Changes to a minibinder against a Clostridium zinc ribbon protein

The target was a zinc ribbon domain-containing protein from Clostridium.

Target sequence: MYLLTGLIYCGHCGSAMQGNRRKPKDKPKYVSYRCGCRVQKRNCDNKEIRKEYVEEFVLTELEKNIINDKAVPILVEKINKHIVEQSKNEKESAEIMLRKLSEVKKQIDNIVVAITNGFCQSEFKAKMEELEERKSKLEFSIKELEVKNNIPSITEEQVKNMFAMFKVYVLERNIPECKKVHIKLCS

Starting binder sequence: GIREILERFLEAFLEFLFEPFLESVIEKSSSETSEEKKKKKKKIKSIFNFLKEEIFEEFSKFLSEIE

The two are predicted to dock like this:
């Protein structure tokens, strides 16, 4: 299994790096990533990179910087803060729209009162049409905001479990007697 | 070079690891309408993009300090 397939490119020619296997006589089998241009066209002499070295380096850097116990509370705080902020921004937008809708309804009522009292000017008709359009747009937007989107907060345990699953995946790659579960990587 | 490879791998791994995690944690309704699912998916995408930017920023700071 080649974790970095589709993710790494040759620095000399920009071609995708490909998985390669060989078993030299009297030496252990080894696996590597090799420039696709070198394989197909022989136009690039960039050296291949051993699979275990590049994959171990990438995984070590990820664990050192991102996938570690010190990062767990930081990620939990950042995710939950962002979730709360999204919900707060949505509530603020709804409150603003509800206030604007109330103001538009009040202006419509004022025009209706004027017409009921015998004032019927062409300016009132044009303004009423504008206010009814604004009312309809506001009502539509408020209806969209009322669509439920409850997003629960996440916990440190959930993030720790996700990191543990990633670490088990790395260990299974290096344990010869374990049955492997193939995990797709998207590029 | 090698820095670009790490960044591409990090981006792919975040899409593989964090996006499914967010979907798993956030998906809880058994009777969601099409509109509710669409809005929830949009919010999950927003959270994922926020996390991706934060993690790339931290990773870039770390690499700069090593140099």
């Amino acid at each position: 299994m080649y974790l970095l397939t589709g993710l790494i490119y040759c620095g000399h020619c920009g071609s995708a790096m490909q998985g390669n296997r060989r078993k030299p006589k009297d030496k252990p089998k080894y696996v590597s990533y090799r420039c696709g241009c070198r394989v197909q066209k022989r136009n690039c002499d960039n050296k291949e990179i051993r699979k275990e070295y590049v994959e171990e380096f990438v995984l070590t850097e990820l664990e050192k910087n991102i996938i570690n116990d010190k990062a767990v509370p930081i990620l939990v705080e950042k995710i939950n803060k962002h979730i709360v902020e999204q919900s707060k921004n949505e509530k603020e937008s709804a409150e603003i729209m509800l206030r604007k809708l109330s103001e538009v309804k009040k202006q419509i009522d004022n025009i209706v009162v004027a017409i009921t009292n015998g004032f019927c000017q062409s300016e009132f008709k044009a303004k009423m049409e504008e206010l009814e359009e604004r009312k309809s747009k506001l009502e539509f937007s408020i209806k969209e905001l009322e669509v439920k989107n409850n997003i629960p907060s996440i916990t440190e345990e959930q993030v720790k479990n996700m990191f543990a699953m990633f670490k088990v995946y790395v260990l299974e790659r290096n344990i010869p007697e374990c049955k492997k579960v193939h995990i797709k990587l998207c590029s | 070079g090698i820095r670009e490879i790490l960044e591409r791998f990090l981006e792919a791994f975040l899409e593989f690891l964090f996006e499914p995690f967010l979907e798993s944690v956030i998906e809880k309704s058994s009777s969601e309408t099409s509109e509710e699912k669409k809005k929830k998916k949009k919010k999950i995408k927003s959270i994922f993009n926020f996390l991706k930017e934060e993690i790339f920023e931290e990773f870039s700071k770390f690499l700069s300090e090593i140099e």

All structures and effects on binding described here were computed, not measured.

The first mutant, I5M, was predicted to be neutral, so the starting design remained the baseline. In the binder's first helix, Ile5 touched target Ile8, and methionine also reached Val54 and Val58. The extra nonpolar contact brought no evident advantage.

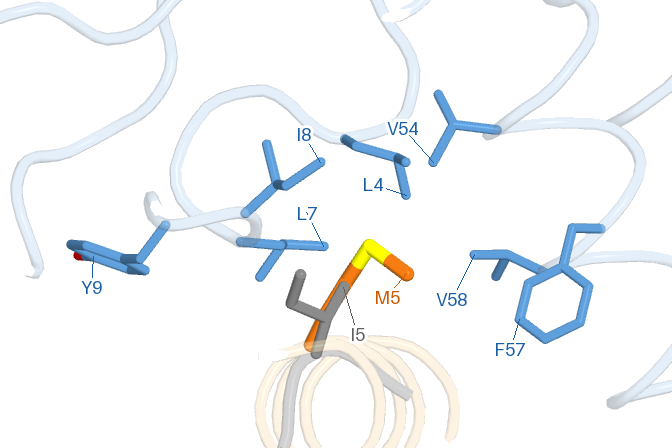
I5M near target Ile8, Val54 and Val58, with the old side chain gray, the new one orange and target residues blue. The close-ups each come from a single predicted structure, whose polar contacts are dashed; a bond that most other predictions lack is treated as absent in the text.

K39A, in the second helix, was inferior by the score and was dropped. Lys39 had formed a salt bridge with target Glu90 and hydrogen bonds to the backbone of Glu144, Leu145 and Val147. The mutant could not be placed reliably, perhaps because this version of the binder had nothing to offset their loss.

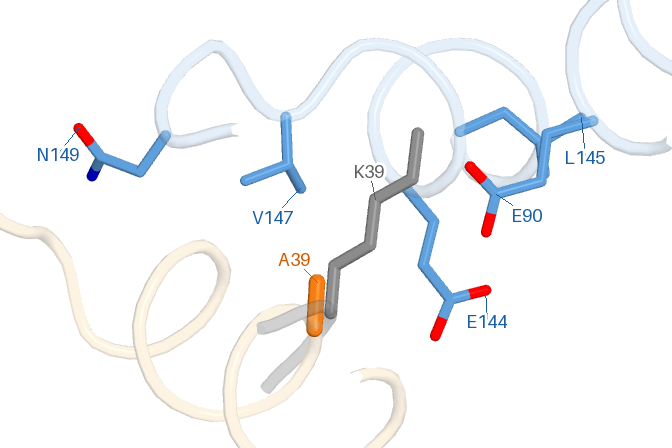
K39A beside target Glu90, Glu144, Leu145 and Val147.

Together, F9N and F21L were predicted to be strongly deleterious. In the first helix, Phe9 had lain against target Leu4, Leu7, Val58, Leu59 and Leu62, and Phe21 against Ile154, Gln158, Val159 and Met162. Polar asparagine and smaller leucine plausibly suited these largely hydrophobic patches less well, though no dependable pose emerged.

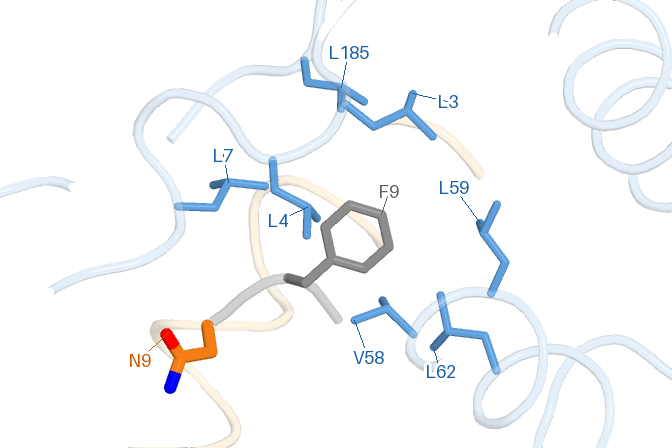
F9N, overlaid on the earlier pose, among target Leu4, Leu7, Val58, Leu59 and Leu62.

The mutant combining L17F, E27R, E35Q and K40L was superior by the score and became the baseline. Binder residue 17 kept target Phe166 and exchanged Met162 for Tyr169, giving its new ring two aromatic neighbours. Leu40 met target Ile151, whereas lysine had only grazed Asn150. Residue 35 stayed against target Val147, and loop residue 27 had no lasting contact in either form. Better nonpolar packing may have helped, but no single change could be credited.

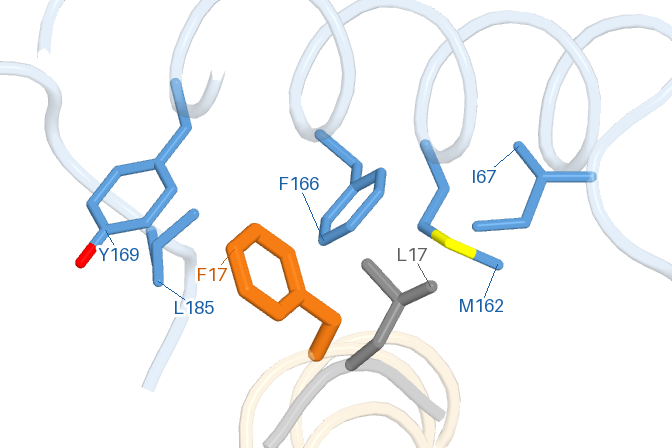
L17F near target Met162, Phe166 and Tyr169.

L51I was predicted to be beneficial and was carried forward. In the second helix, leucine had touched target Ile79, while isoleucine touched Lys78 as well. Branching closer to the backbone may have fitted this surface better.

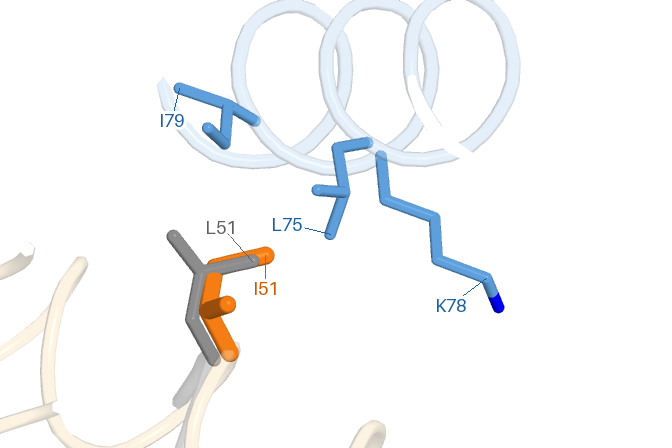
L51I beside target Leu75, Lys78 and Ile79.

By the score, E36L was far inferior to the baseline. Glu36 had rested against target Val147 and Lys148, whereas leucine met Glu144 and Val147. The binder shifted, and its Lys39 lost three hydrogen bonds to the target backbone. An acidic side chain probably suited the nearby target lysines better.

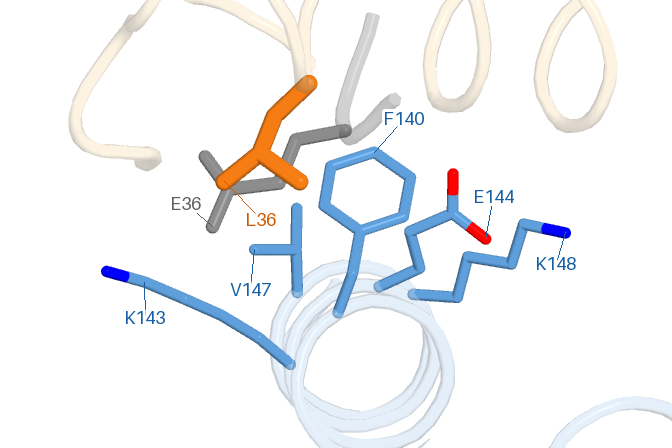
E36L near target Lys143, Glu144, Val147 and Lys148.

I66L, near the binder's C terminus, was predicted to be neutral and was not kept. Isoleucine only brushed target Glu61 and leucine found no consistent partner, suggesting a peripheral position.

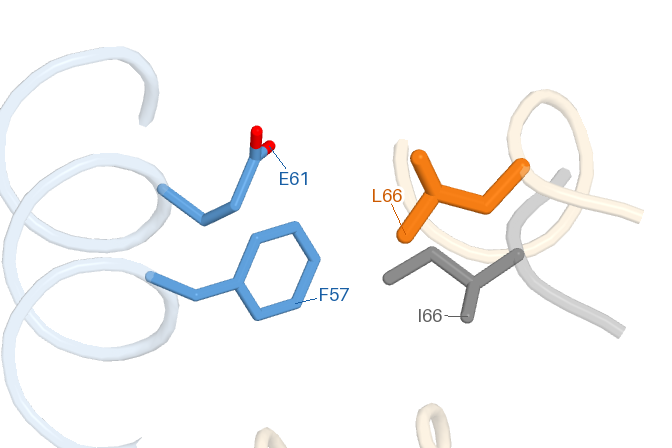
I66L with target Phe57 and Glu61.

Combining R8F, F13V, P20L and F59H gave a mutant far inferior by the score, with no trustworthy pose. Binder Phe13 had contacted target Leu62, Ile67, Met162, Phe163 and Phe166, a hydrophobic cluster that valine would probably underfill. Arg8 had touched target Leu7 and Tyr9, and Phe59 target Asn65 and Ile66, so the cause could have been shared. Pro20 had no regular partner.

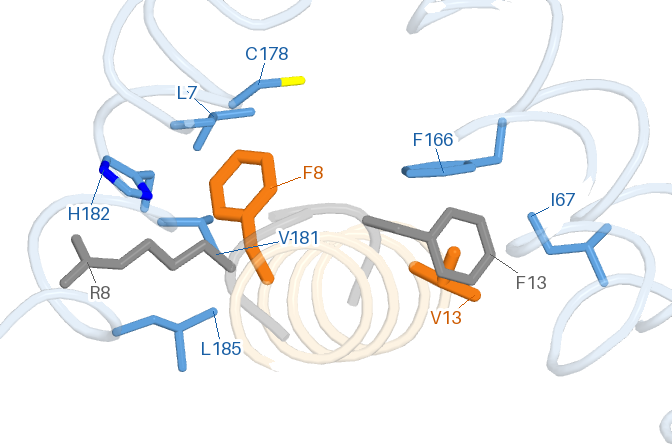
F13V and R8F with target Leu7, Ile67 and Phe166.

The set L10I, F21Y, K28Y and S46T was predicted to be strongly deleterious and left the binder's placement uncertain. Leu10 had touched target Leu62, Ser46 had hydrogen-bonded to target His82 and Gln86, and loop residue Lys28 had no stable contact. Tyrosine at 21 may have pushed a hydroxyl toward nonpolar target Val159 and Met162, while the beta-branched replacements at 10 and 46 may have strained the helices.

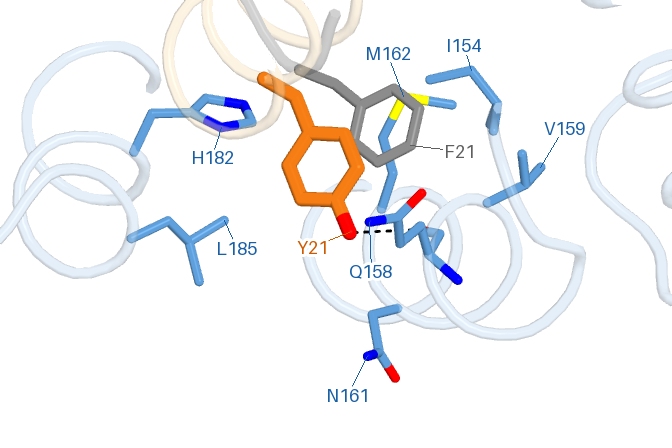
F21Y near target Gln158, Val159 and Met162.

L10W, E36D, S46Q and I51M were together far inferior by the score. Every replaced residue had touched the target: Leu10 at Leu62, Glu36 at Val147 and Lys148, Ser46 at His82 and Gln86, and Ile51 at Lys78 and Ile79. Altered size and reach may have spoiled the fit, but there was no reliable model to show where.

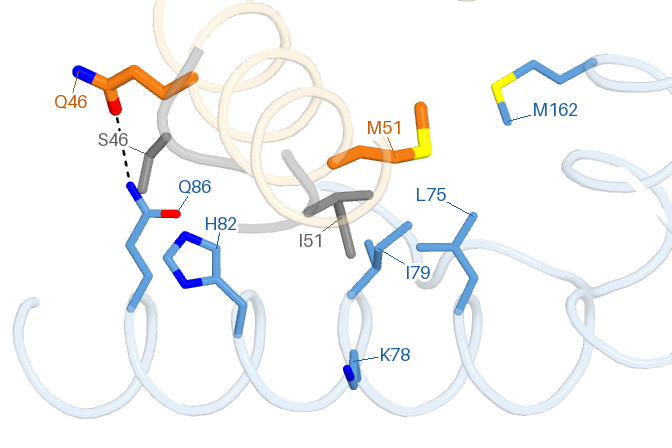
I51M and S46Q beside target Lys78, Ile79, His82 and Gln86.

For K39Y the prediction was neutral, and the baseline stood. Tyrosine gave up lysine's hydrogen bonds to the target backbone, but formed one with target Glu90 and leaned on Lys148. Binder Gln35 also reached target Phe140. Gains and losses apparently balanced, so lysine was replaceable here.

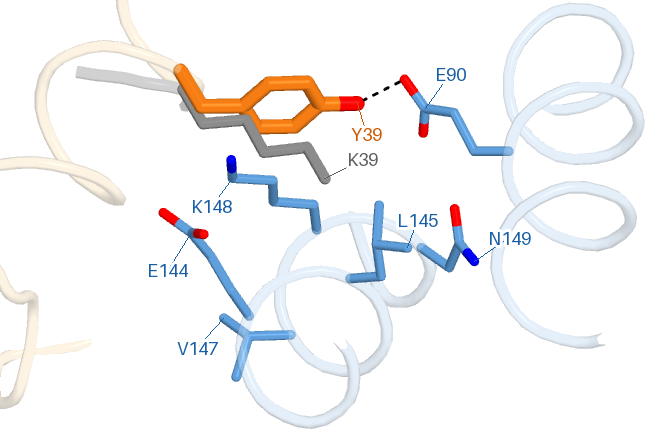
K39Y with target Glu90, Val147 and Lys148.

R8F alone was predicted to be deleterious. The ring kept arginine's contact with target Leu7 but lost Tyr9. Nearby, binder Leu6 lost target Phe57, and binder Phe9 lost Leu7 and Phe166. New contacts from binder Ile5 and Ser29 seemingly failed to make up for this disturbance.

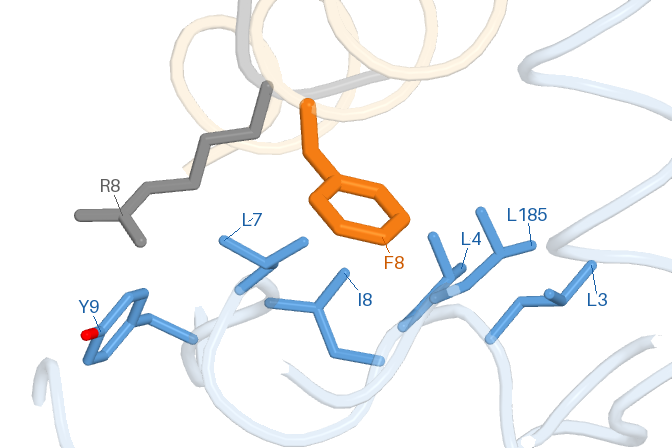
R8F near target Leu3, Leu7 and Tyr9.

A mutant carrying F18E, P20N, I26E and F59L was far inferior by the score and could not be positioned with confidence. Phe18 had contacted target Ile79 and Met162, and Ile26 target Ile151, so both glutamates probably brought charge to hydrophobic surfaces. F59L also removed a ring from beside target Asn65 and Ile66, while Pro20 had no persistent contact to lose.

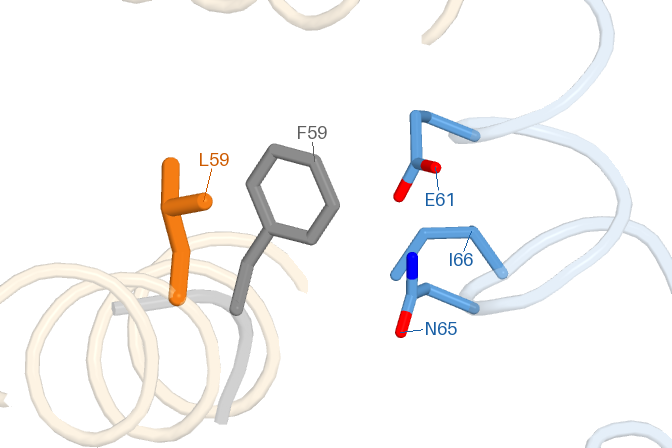
F59L, overlaid on the earlier pose, beside target Glu61, Asn65 and Ile66.

Pairing K39A with F62W was predicted to be beneficial, and both entered the baseline. Trp62 kept phenylalanine's contact with target Asn65, added a hydrogen bond to it and reached Glu61; unlike a phenyl ring, indole has an NH to donate. Ala39 sat against target Glu144, Val147 and Lys148, while binder Gln35 hydrogen-bonded to the backbone of target Phe140. K39A alone had been inferior on the starting design, so either tryptophan or the intervening changes may have made the difference.

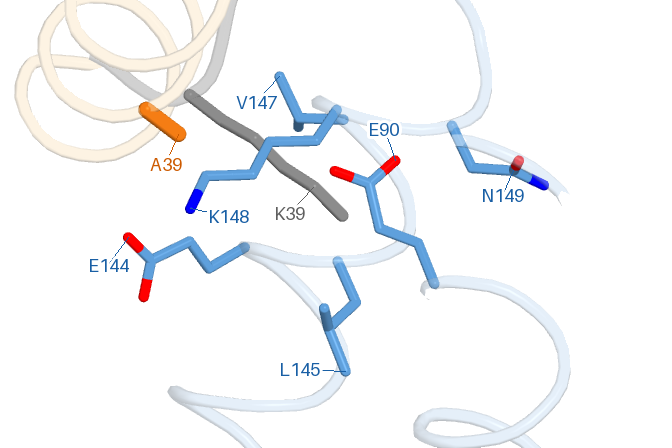
K39A among target Glu144, Val147 and Lys148.

With L6Y, S24R, I26L and S31G, the next mutant was superior by the score and became the baseline. Leu6 had touched only target Val58, whereas the larger tyrosine also covered Glu61 and Leu62, a mixed surface that may suit a ring with a polar tip. Residue 26 moved from target Ile151 to Ile154, Arg24 skimmed target Met165, and loop residue 31 still had no firm contact. Binder Arg8 gained a hydrogen bond to the backbone of target Leu3. The individual contributions remained unresolved.

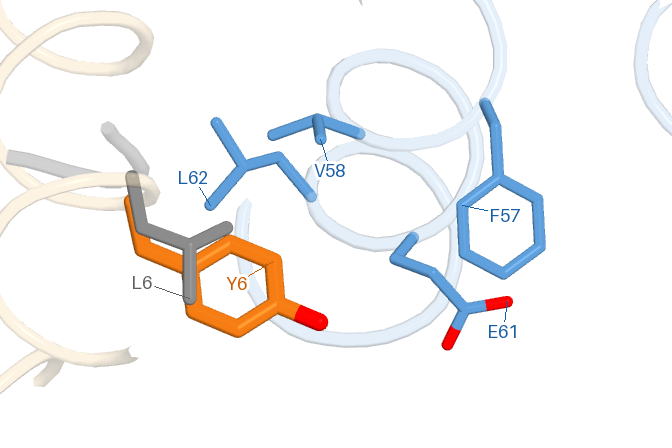
L6Y beside target Val58, Glu61 and Leu62.

A12M was level with the baseline by the score and was not adopted. Methionine reached target Leu3 from the first helix, where alanine had no settled partner, but the added contact brought no predicted gain.

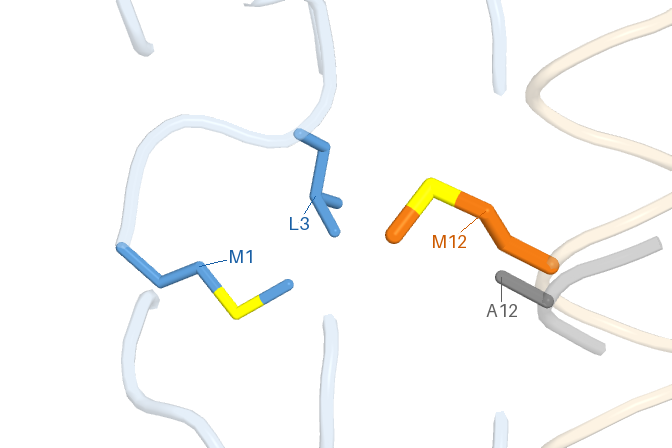
A12M near target Met1 and Leu3.

Y6F, F18Y, F21Y and Q35S were jointly predicted to be strongly deleterious, and the binder shifted. Phe6 retained only target Leu62. Residue 18 lost target Leu75, Ile79 and Met162, and residue 21 traded Gln158, Val159 and Met162 for Ile154. Ser35 hydrogen-bonded to target Glu144 in place of Phe140. The cost of burying two new hydroxyls was one plausible cause.

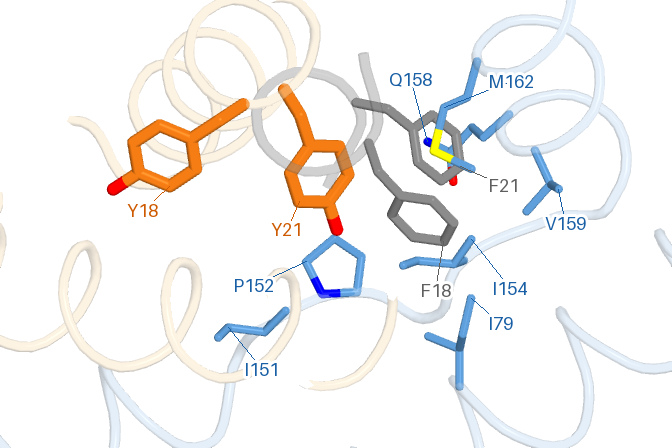
F21Y and F18Y with target Ile79, Ile154, Val159 and Met162.

The best design carried L6Y, L17F, S24R, I26L, E27R, S31G, E35Q, K39A, K40L, L51I and F62W. It was far superior to the start by the score, with a confidently predicted interface.

Final binder sequence: GIREIYERFLEAFLEFFFEPFLERVLRKSSGETSQEKKALKKKIKSIFNFIKEEIFEEFSKWLSEIE

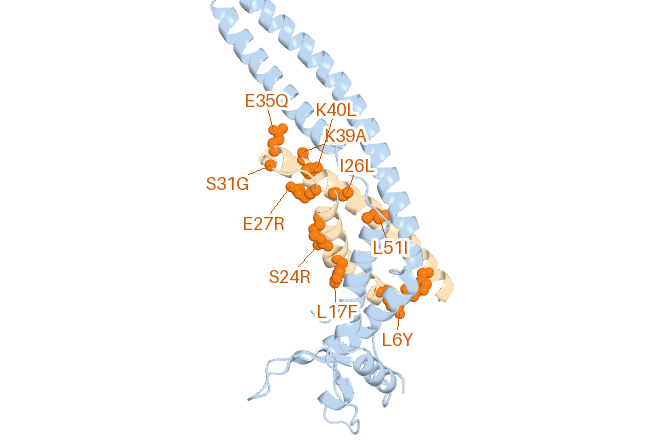
The final complex, with the target pale blue, the binder pale orange and side chains that differ from the start as orange spheres.

Overall, the predictions favored an aromatic face on the binder's first helix: Tyr6 and Phe9 around target Val58, Phe13 and Phe17 at Phe166, and Phe18 and Phe21 at Met162. On the second helix they favored branched Ile51 against target Ile79, with the rings of Phe59 and Trp62 around target Asn65 and Ile66. Polar binder residues completed the modelled interface. Glu36, Lys43 and Glu54 formed salt bridges with target Lys143, Glu90 and Lys78, respectively, while binder Arg8, Gln35 and Ser46 supplied hydrogen bonds. What suited binder position 39 appeared to depend on the rest of the design.

The predictions argued against hydrophobic replacements for binder Arg8 and Glu36. Less directly, since those changes came in groups, they also disfavored shrinking the central phenylalanines or introducing polar groups where they met the target's hydrophobic surface.